Side-chain variants of an antibody Fv against an AbrB/MazE/SpoVT family protein

A surface that mixes charged and nonpolar side chains poses two problems at once: a binder must cover the hydrocarbon closely, and it must supply partners for any charges it shields from water. The site considered here, on an AbrB/MazE/SpoVT family DNA-binding domain-containing protein from Hyphomicrobiales, is such a surface. It is largely helical, with glutamates and arginines set among leucine, valine, alanine and methionine residues.

Target sequence: MMRIRSARPVLQAPSPRGFRTRAKFNIQVTDDLMICDCTLVEAPDGRVILYGPGREGNSLSVSPETRREIVEMALAAVEMKHAAAAI

Starting Fv sequences: VH: EVQLVQSGAEVKKPGESLKISCKGSGYSITNLWIGWVRQMPGKGLEWMGDIDLDNSKTTYSEKFKVQVTISADKSISTAYLQWSSLKASDTAMYYCARTFYNPLTKTRIFQFYWGQGTLVTVSS VL: DIVMTQTPLSLSVTPGQPASISCRSSQSLVDSYGKSYLHWYLQKPGQSPQLLIYKNSNQASGVPDRFSGSGSGTDFTLKISRVEAEDVGVYYCSQSYNDRGTFGQGTKVEIK

A model of the two together, with the target as the first chain:
Amino acid sequence: MMRIRSARPVLQAPSPRGFRTRAKFNIQVTDDLMICDCTLVEAPDGRVILYGPGREGNSLSVSPETRREIVEMALAAVEMKHAAAAI
Amino acid sequence: EVQLVQSGAEVKKPGESLKISCKGSGYSITNLWIGWVRQMPGKGLEWMGDIDLDNSKTTYSEKFKVQVTISADKSISTAYLQWSSLKASDTAMYYCARTFYNPLTKTRIFQFYWGQGTLVTVSS
Amino acid sequence: DIVMTQTPLSLSVTPGQPASISCRSSQSLVDSYGKSYLHWYLQKPGQSPQLLIYKNSNQASGVPDRFSGSGSGTDFTLKISRVEAEDVGVYYCSQSYNDRGTFGQGTKVEIK
């Protein structure tokens, strides 16, 4: 079962073009396979973009359904970490 | 770092009005959706409605839409639950909860952080 | 409204033993992508509810691995592999398949 690991928020200003890194995390795809160093980026129009590892940002290709699930799980993990840290 | 702090317990008489509050704090309050949940004494949880604090868009449970008003003040990150005329049957614990919003599907999914609750007692 | 039915309504468990709670919905909670909009909450005595599991099988932050969710369609199960004293309270399932969420009646878990 796919899970998000080591999610952390990124609190930095938007780039000059208005893109903001929101989270960094790993994807545990199966017990034996983890994709490390994934990133969520918020575009100026509010879209959330999933990037895989590496400098190119194109290192990850997933179905639209899987992408939605990964983005949701990563955002949920970050939001819950923010709530827990406030306590 | 997000907390939800609710206003204090209330003891009221039937026919009185009441407005209780739920204040969010913390740096991650964009796309803040707050839901209200009722728990009558000895009973389970009942969803009452949600509000988006950014634009005051509300969604009500059919059961509660004519009984209460949900509102917000974005400037102080606060949601409100309001009755114009309380009944004894309104005696309950009222929770606010932060609802996770998925920006890709534009849906509210689950409540991941809950306020401490506000006990409302309505008696003659 | 989607009716959520929990069984049992009360459960008495010896510490260290497993526990299992069933939740059934009056209609399918599975979307066209196979994702279930079924969640589990725990309300410990005197406390606010807390999220345990979201979308059937995802553990919320800080929730111990002994809690797991499974099921599909209209039938869902929460399992506690080894019940501890801190697990006492009332467990609720809920759905967010539509915009008018509903809760099950609750299952009270006690230590005997």
């Amino acid at each position: 079962m796919m899970r998000i690991r080591s999610a952390r928020p990124v609190l930095q200003a938007p780039s000059p073009r208005g893109f903001r890194t929101r989270a960094k995390f790993n994807i545990q795809v199966t017990d034996d396979l983890m994709i490390c160093d994934c990133t969520l980026v918020e575009a100026p129009d509010g879209r959330v973009i999933l990037y895989g590892p590496g400098r190119e940002g194109n290192s990850l290709s997933v179905s639209p359904e899987t992408r939605r699930e990964i983005v949701e799980m990563a955002l949920a993990a970050v939001e819950m970490k923010h709530a827990a840290a406030a306590i | 770092e997000v907390q939800l702090v609710q206003s204090g317990a209330e003891v009221k008489k039937p026919g009185e009005s009441l407005k209780i509050s739920c204040k969010g704090s913390g740096y991650s309050i964009t796309n803040l959706w707050i839901g209200w949940v009722r728990q009558m004494p000895g009973k389970g949880l009942e969803w009452m409605g949600d509000i988006d604090l950014d634009n005051s868009k509300t969604t009500y449970s059919e059961k509660f839409k004519v009984q209460v008003t949900i509102s917000a003040d974005k400037s102080i990150s606060t949601a409100y639950l309001q009755w114009s005329s309380l009944k004894a049957s309104d005696t309950a614990m009222y929770y606010c909860a932060r609802t996770f919003y998925n920006p890709l599907t534009k849906t509210r999914i689950f409540q991941f952080y809950w306020g401490q609750g506000t006990l409302v007692t309505v008696s003659s | 409204d989607i009716v959520m039915t929990q069984t049992p309504l009360s459960l008495s468990v010896t510490p260290g033993q497993p526990a299992s709670i069933s939740c059934r919905s009056s209609q399918s909670l599975v979307d066209s992508y196979g994702k279930s909009y079924l969640h589990w909450y725990l309300q410990k005595p005197g406390q606010s509810p807390q999220l345990l599991i979201y979308k059937n099988s995802n553990q919320a932050s800080g929730v111990p691995d002994r809690f797991s969710g499974s099921g599909s369609g209209t039938d869902f199960t929460l399992k506690i592999s080894r019940v501890e004293a801190e697990d006492v309270g009332v467990y609720y399932c809920s759905q967010s398949y539509n915009d008018r969420g509903t809760f099950g009646q609750g299952t009270k878990v006690e230590i005997k």

Every structure and every effect on binding described here is a computational prediction, not a measurement. Binder residues are marked HC (heavy chain) or LC (light chain), and unmarked residues belong to the target. Numbering is sequential along each chain and follows no antibody scheme. Each variant is made from, and compared with, the parent, meaning the best design at that point.

(1) In the HC N102→Y variant, the binder's predicted hold on the target is weaker. The edit replaces a small amide in CDR-H3 with a bulky phenol. Neither the starting design nor the variant can be placed on the target with confidence, so no contact explains the difference. The starting design remains the parent.

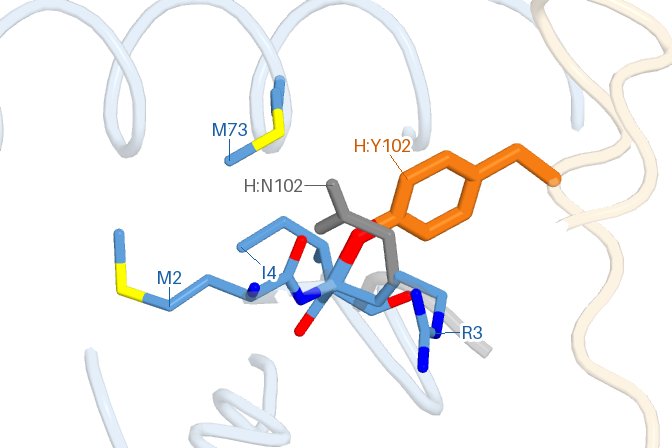
HC N102→Y near target M2, R3, I4 and M73, with the old binder laid onto the new pose, the old side chain in gray, the new in orange and target residues in blue. Only one of the repeated predictions is pictured each time, with dashes for its possible hydrogen bonds; the text follows the consensus of the predictions, so the two can differ.

(2) HC D52→E, in CDR-H2, is computed to be a large improvement. The side chain keeps its charge and grows by one methylene, and the Fv now adopts a defined pose. HC E52 makes no consistent contact with the target, however, so the contacts do not explain the gain; an indirect effect on loop conformation is one possibility. The edit is carried forward.

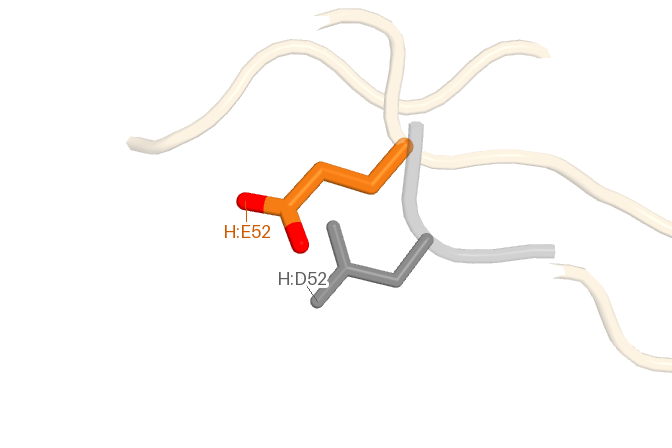
HC D52→E, with no target residue close enough to be drawn.

(3) Taken together, HC I29→W and HC F112→K are predicted to disfavor binding strongly. In the parent, HC I29 of CDR-H1 lies against R22, L75, V78 and E79, and its backbone hydrogen-bonds to R22 and E79. HC F112 of CDR-H3 covers E79 and M80. The variant has no reliable placement. An oversized indole or a charge beside methionine could each be responsible, and neither edit is kept.

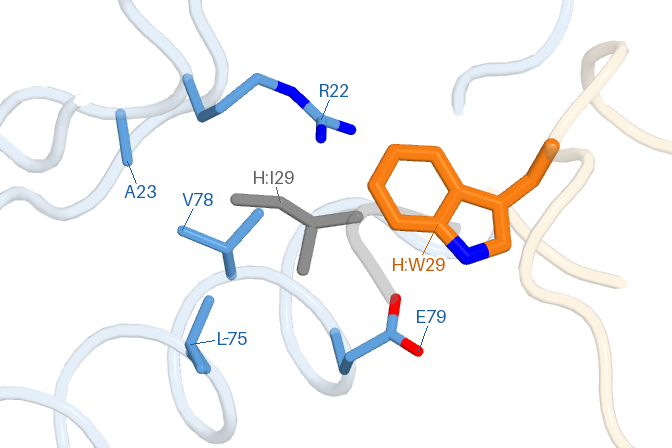
HC I29→W, laid onto the parent's pose, with target R22, A23, L75, V78 and E79.

(4) Under HC P103→F and HC L104→F, modelled affinity falls sharply. Both CDR-H3 positions keep their partners, L75 for the first and R68 and V71 for the second, and HC F103 also reaches V48. HC Y113 gains a hydrogen bond to the M80 backbone, while HC T30 leaves L75. These contacts hardly account for the fall, which may reflect loss of proline's restraint on the loop. The parent stands.

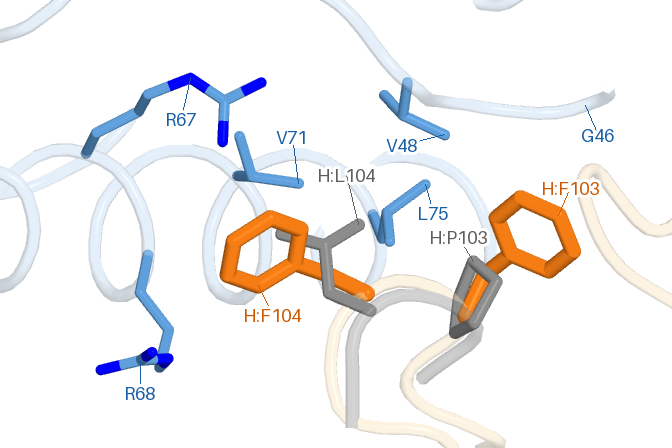
HC P103→F and HC L104→F with target V48, R67, R68, V71 and L75.

(5) The binder with HC Y27→F and LC K55→N is a much weaker predicted hit than the parent. HC Y27 of CDR-H1 rests on P9 and L11, hydrogen-bonds to R22 and shares a backbone hydrogen bond with A83. LC K55 of CDR-L2 forms a salt bridge with E72. The edits remove a hydroxyl and a positive charge together, and the pose becomes uncertain. Their effects cannot be separated, and both are dropped.

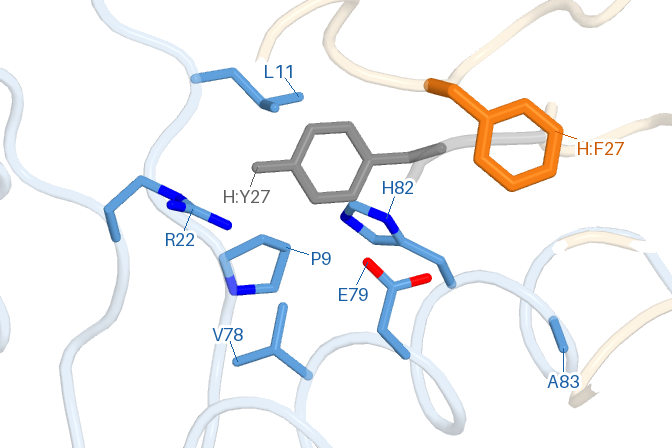
HC Y27→F with target P9, L11, R22, H82 and A83.

(6) In the variant carrying HC F100→I and HC L104→D, the computed hold on the target is far weaker. The parent's HC F100, in CDR-H3, spans E72, L75, A76 and E79 along the helix, and HC L104 meets R68 and V71. No clear pose survives. Isoleucine lacks the ring's breadth, and aspartate, although complementary in charge to R68, is a poor neighbor for valine; either may matter. The parent is retained.

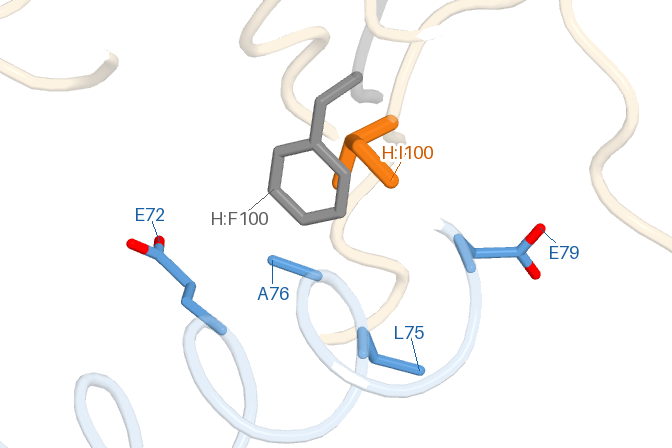
HC F100→I with target E72, L75, A76 and E79.

(7) HC G26→Y, in CDR-H1, is a predicted impairment. The glycine only grazes A83, and the tyrosine finds no lasting partner. HC Y113 picks up I87, but HC Y27 leaves P9, HC S28 loses its hydrogen bond to E79, and the HC I29 backbone loses its bond to R22. Losses in consecutive residues suggest that glycine permits a loop shape that seats its neighbors. The edit is not kept.

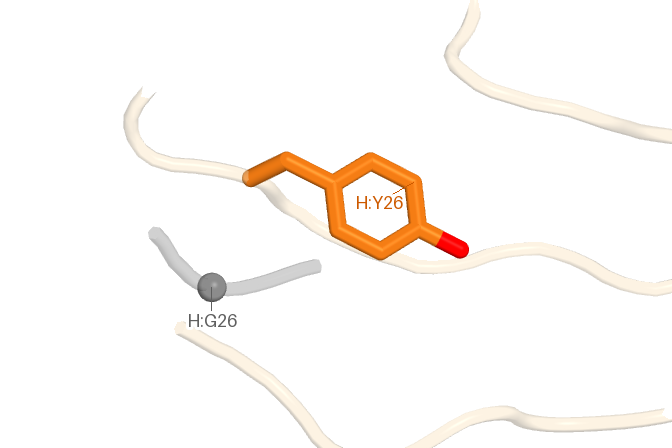
HC G26→Y, with the old binder laid onto the new pose and no target residue near enough to draw.

(8) Taken on its own, HC Y27→S appears in the model to disfavor binding. Serine keeps a hydroxyl but none of the tyrosine's contacts with P9, L11, R22 or A83. HC I29 also loses V78 and its backbone bond to R22, and HC T30 its hydrogen bond to E79, although LC A60 settles against M80. The ring probably provides reach and helps brace CDR-H1. The parent is unchanged.

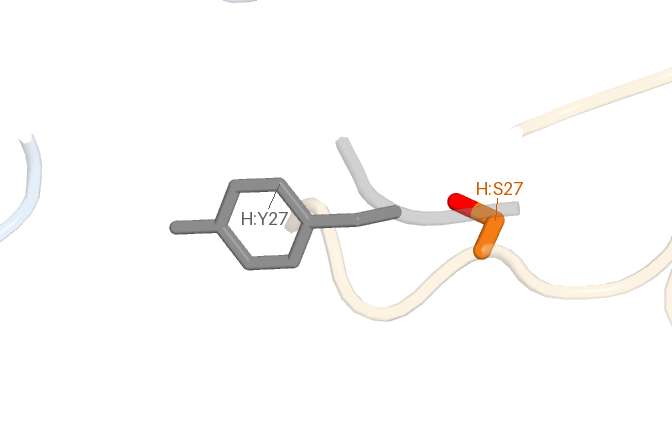
HC Y27→S, with the old binder laid onto the new pose and no target residue within drawing range.

(9) Under HC T30→L and LC A60→W, expected affinity drops steeply. HC T30 of CDR-H1 touches L75 and hydrogen-bonds to E79, whereas LC A60 of CDR-L2 just brushes M80. The variant cannot be positioned reliably. Leucine lacks a side-chain hydrogen-bond donor and tryptophan may be too large beside M80, but the pair does not show which matters more. Both are discarded.

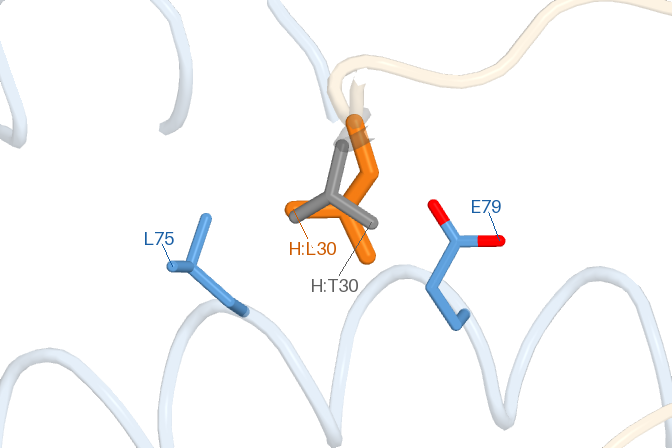
HC T30→L with target L75 and E79.

(10) The binder with HC G26→L and HC F100→L is modelled as a far weaker hit than the parent. HC L26 has no stable contact, and HC L100 retains L75, A76 and E79 but not E72. Elsewhere, R22 loses its hydrogen bond with HC Y27 and its packing with HC I29, and HC N102 no longer lies against E72. New contacts (HC P103 with V48, HC L104 with R67, and a salt bridge from LC K55 to E69) apparently do not compensate. Neither edit is carried forward.

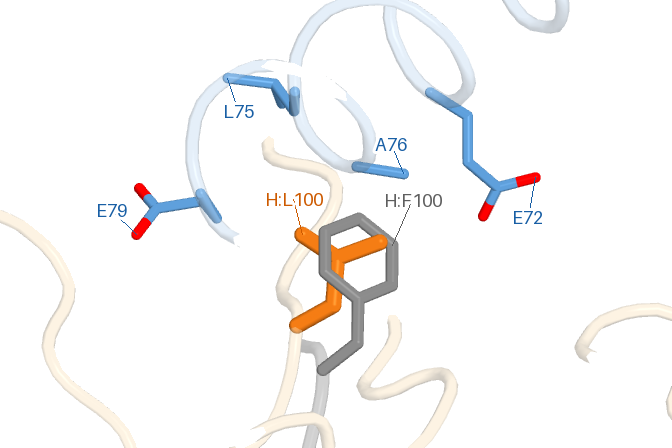
HC F100→L with target E72, L75, A76 and E79.

(11) In the HC R98→N variant, the predicted hold on the target is much weaker. HC R98, at the base of CDR-H3, forms a salt bridge with E79; with the shorter, neutral asparagine, no dependable pose emerges. Because several binder residues crowd around E79, its carboxylate plausibly needs a countercharge to offset lost hydration. The arginine stays.

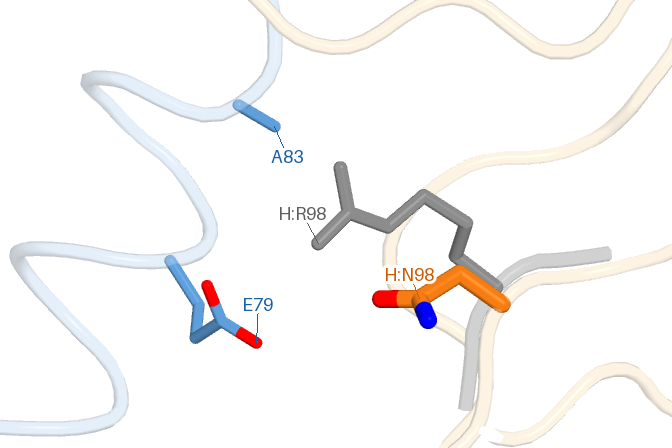
HC R98→N, laid onto the parent's pose, with target E79 and A83.

(12) HC I29→L with HC F112→Y is computed to be a large impairment. Both edits are conservative: one moves a methyl branch beside R22, L75, V78 and E79, and the other adds a hydroxyl to the ring covering E79 and M80. The pose nonetheless becomes ill-defined, which suggests that at least one position is sensitive to exact shape or polarity. The parent is retained.

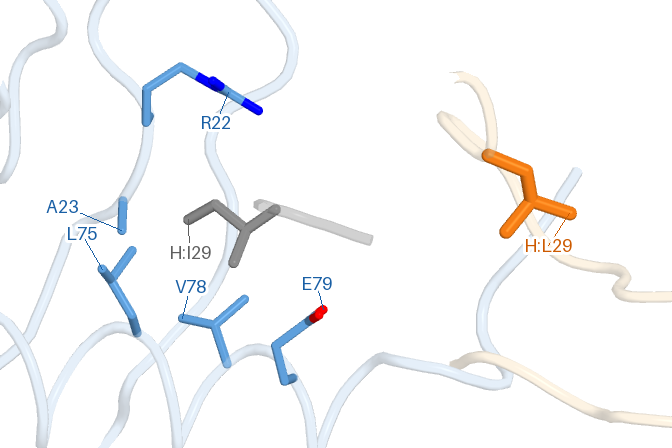
HC I29→L, laid onto the parent's pose, with target R22, A23, L75, V78 and E79.

(13) Taken on its own, HC F100→V is predicted to disfavor binding strongly. Without the ring across E72, L75, A76 and E79, the Fv has no settled placement. This variant isolates the position and agrees with the paired isoleucine and leucine variants: hydrophobicity alone seems insufficient where a broad, flat side chain can span successive helical turns. Phenylalanine is kept.

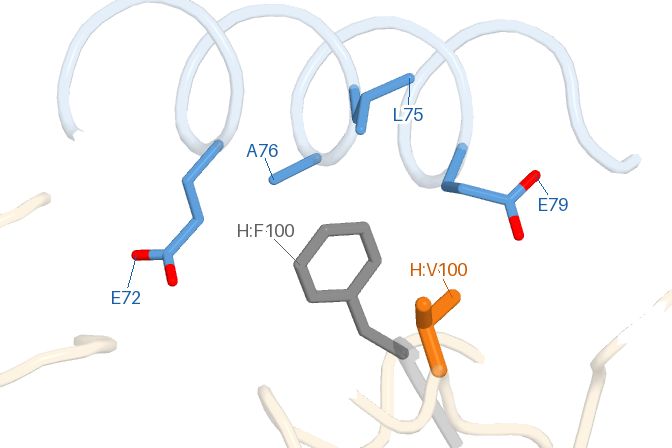
HC F100→V, laid onto the parent's pose, with target E72, L75, A76 and E79.

(14) Under HC N31→K and LC Y97→L, predicted affinity rises substantially. Neither original residue, in CDR-H1 and CDR-L3 respectively, engages the target consistently. Afterward, HC K31 makes only glancing contact with E79, LC L97 still has no steady partner, and framework residue HC V2 gains packing against H82. Added positive charge may suit the acidic helix, but the contacts explain little, and neither edit can be credited alone. Both enter the new parent.

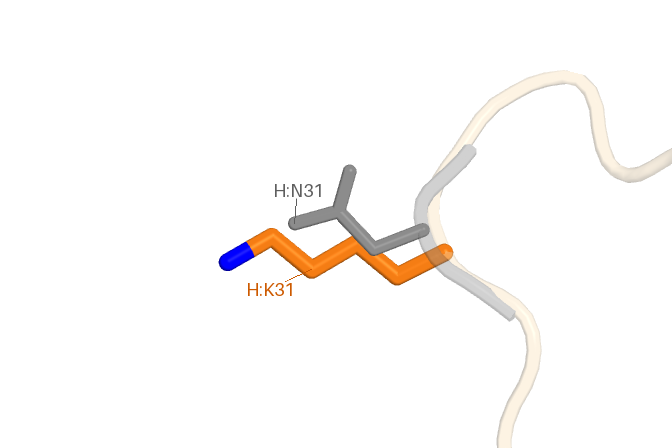
HC N31→K, with no target residue close enough to be drawn.

(15) The binder with HC I29→N is a much weaker computed hit than this parent. Asparagine lies against R20 and R22, giving up L75, V78, E79 and the backbone hydrogen bonds. The pose shifts, with HC V2 leaving H82 and A83 and HC Y27 leaving H82. Isoleucine probably anchors CDR-H1 through a close nonpolar fit, a reading compatible with the paired tryptophan and leucine variants. The edit is dropped.

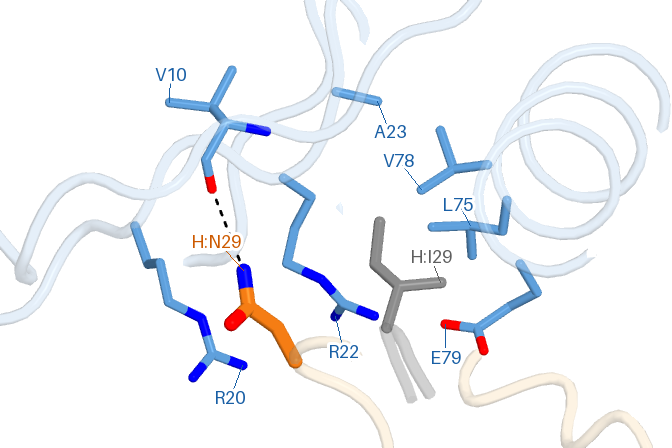
HC I29→N with target R20, R22, L75, V78 and E79.

(16) In the HC R98→I variant, the modelled hold on the target is far weaker. The salt bridge with E79 disappears, and isoleucine forms no steady contact in its place. HC Y27 also loses L11 and H82, and HC S28 its hydrogen bond to E79. Since polar and nonpolar neutral replacements both fare badly, arginine's charge and reach are the likely requirements. The parent stands.

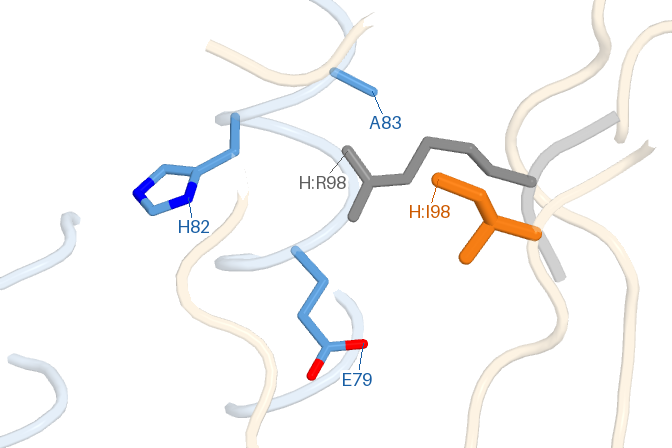
HC R98→I with target E79, H82 and A83.

(17) LC K35→N with LC Y54→L is a large predicted impairment. LC K35 of CDR-L1 lies along E69 and forms a salt bridge with it, while framework residue LC Y54 covers M80. With both the charge and the ring removed, the binding geometry is unresolved. The light chain thus seems to contribute, although the share of each residue is unknown. Neither edit is kept.

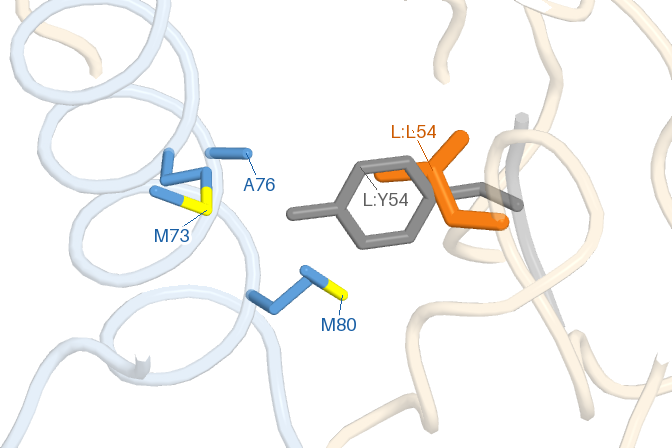
LC Y54→L, laid onto the parent's pose, with target M73, A76 and M80.

(18) Taken together, HC F112→I and LC N58→Y appear in the model to disfavor binding. HC I112 keeps E79 and M80 but loses A83, as does HC V2. In CDR-L2, LC N58 only skims M73, whereas LC Y58 packs against M73 and E69 and hydrogen-bonds to the latter. The HC T30 backbone gains a bond to E79 and LC A60 meets M80, but LC K35 loses its salt bridge with E69. The added contacts may be worth less than the lost ion pair and coverage of A83. Both edits are dropped.

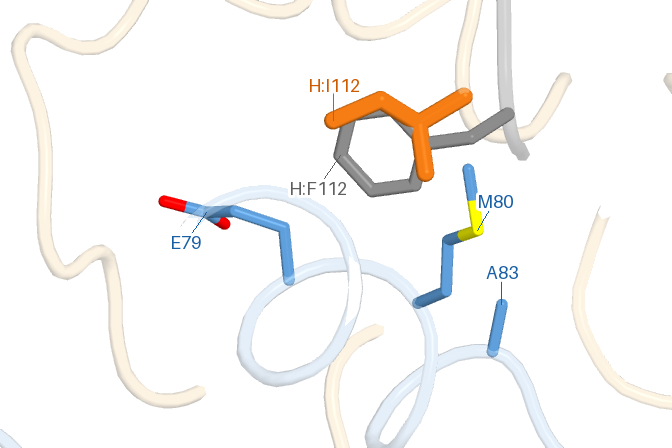
HC F112→I with target E79, M80 and A83.

The best design overall is variant 14, which carries HC D52→E, HC N31→K and LC Y97→L. It is predicted to bind far better than the starting design, and its interface is modelled with moderate confidence.

Final Fv sequences: VH: EVQLVQSGAEVKKPGESLKISCKGSGYSITKLWIGWVRQMPGKGLEWMGDIELDNSKTTYSEKFKVQVTISADKSISTAYLQWSSLKASDTAMYYCARTFYNPLTKTRIFQFYWGQGTLVTVSS VL: DIVMTQTPLSLSVTPGQPASISCRSSQSLVDSYGKSYLHWYLQKPGQSPQLLIYKNSNQASGVPDRFSGSGSGTDFTLKISRVEAEDVGVYYCSQSLNDRGTFGQGTKVEIK

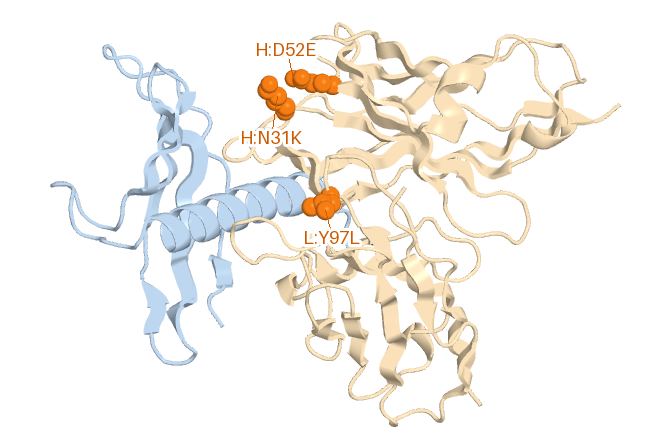
The whole final complex, with the target in pale blue, the binder in pale orange and side chains that differ from the start as orange spheres.

The predictions favor a binder that covers the nonpolar face of the target helix while pairing its glutamates. Single edits give the firmest support to a long cation at HC 98 for E79, a broad aromatic ring at HC 100 over L75 and A76, a closely fitting isoleucine at HC 29 against L75 and V78, and tyrosine at HC 27 beside L11 and H82, preceded by glycine. Paired edits point less directly to lysines at LC 35 and LC 55 for E69 and E72, aromatic rings at HC 112 and LC 54 around M80, and HC T30, HC P103 and HC L104 along L75 and V71. Glutamate at HC 52 and the combination of HC K31 with LC L97 are also favored, despite making little or no contact.

The changes to avoid, by the same predictions, are neutralizing the partners of the target's glutamates, shrinking the interface rings, placing polar groups at nonpolar anchors and adding bulk at HC 26. Even conservative replacements warrant caution at this site, and new contacts do not by themselves signal stronger predicted binding.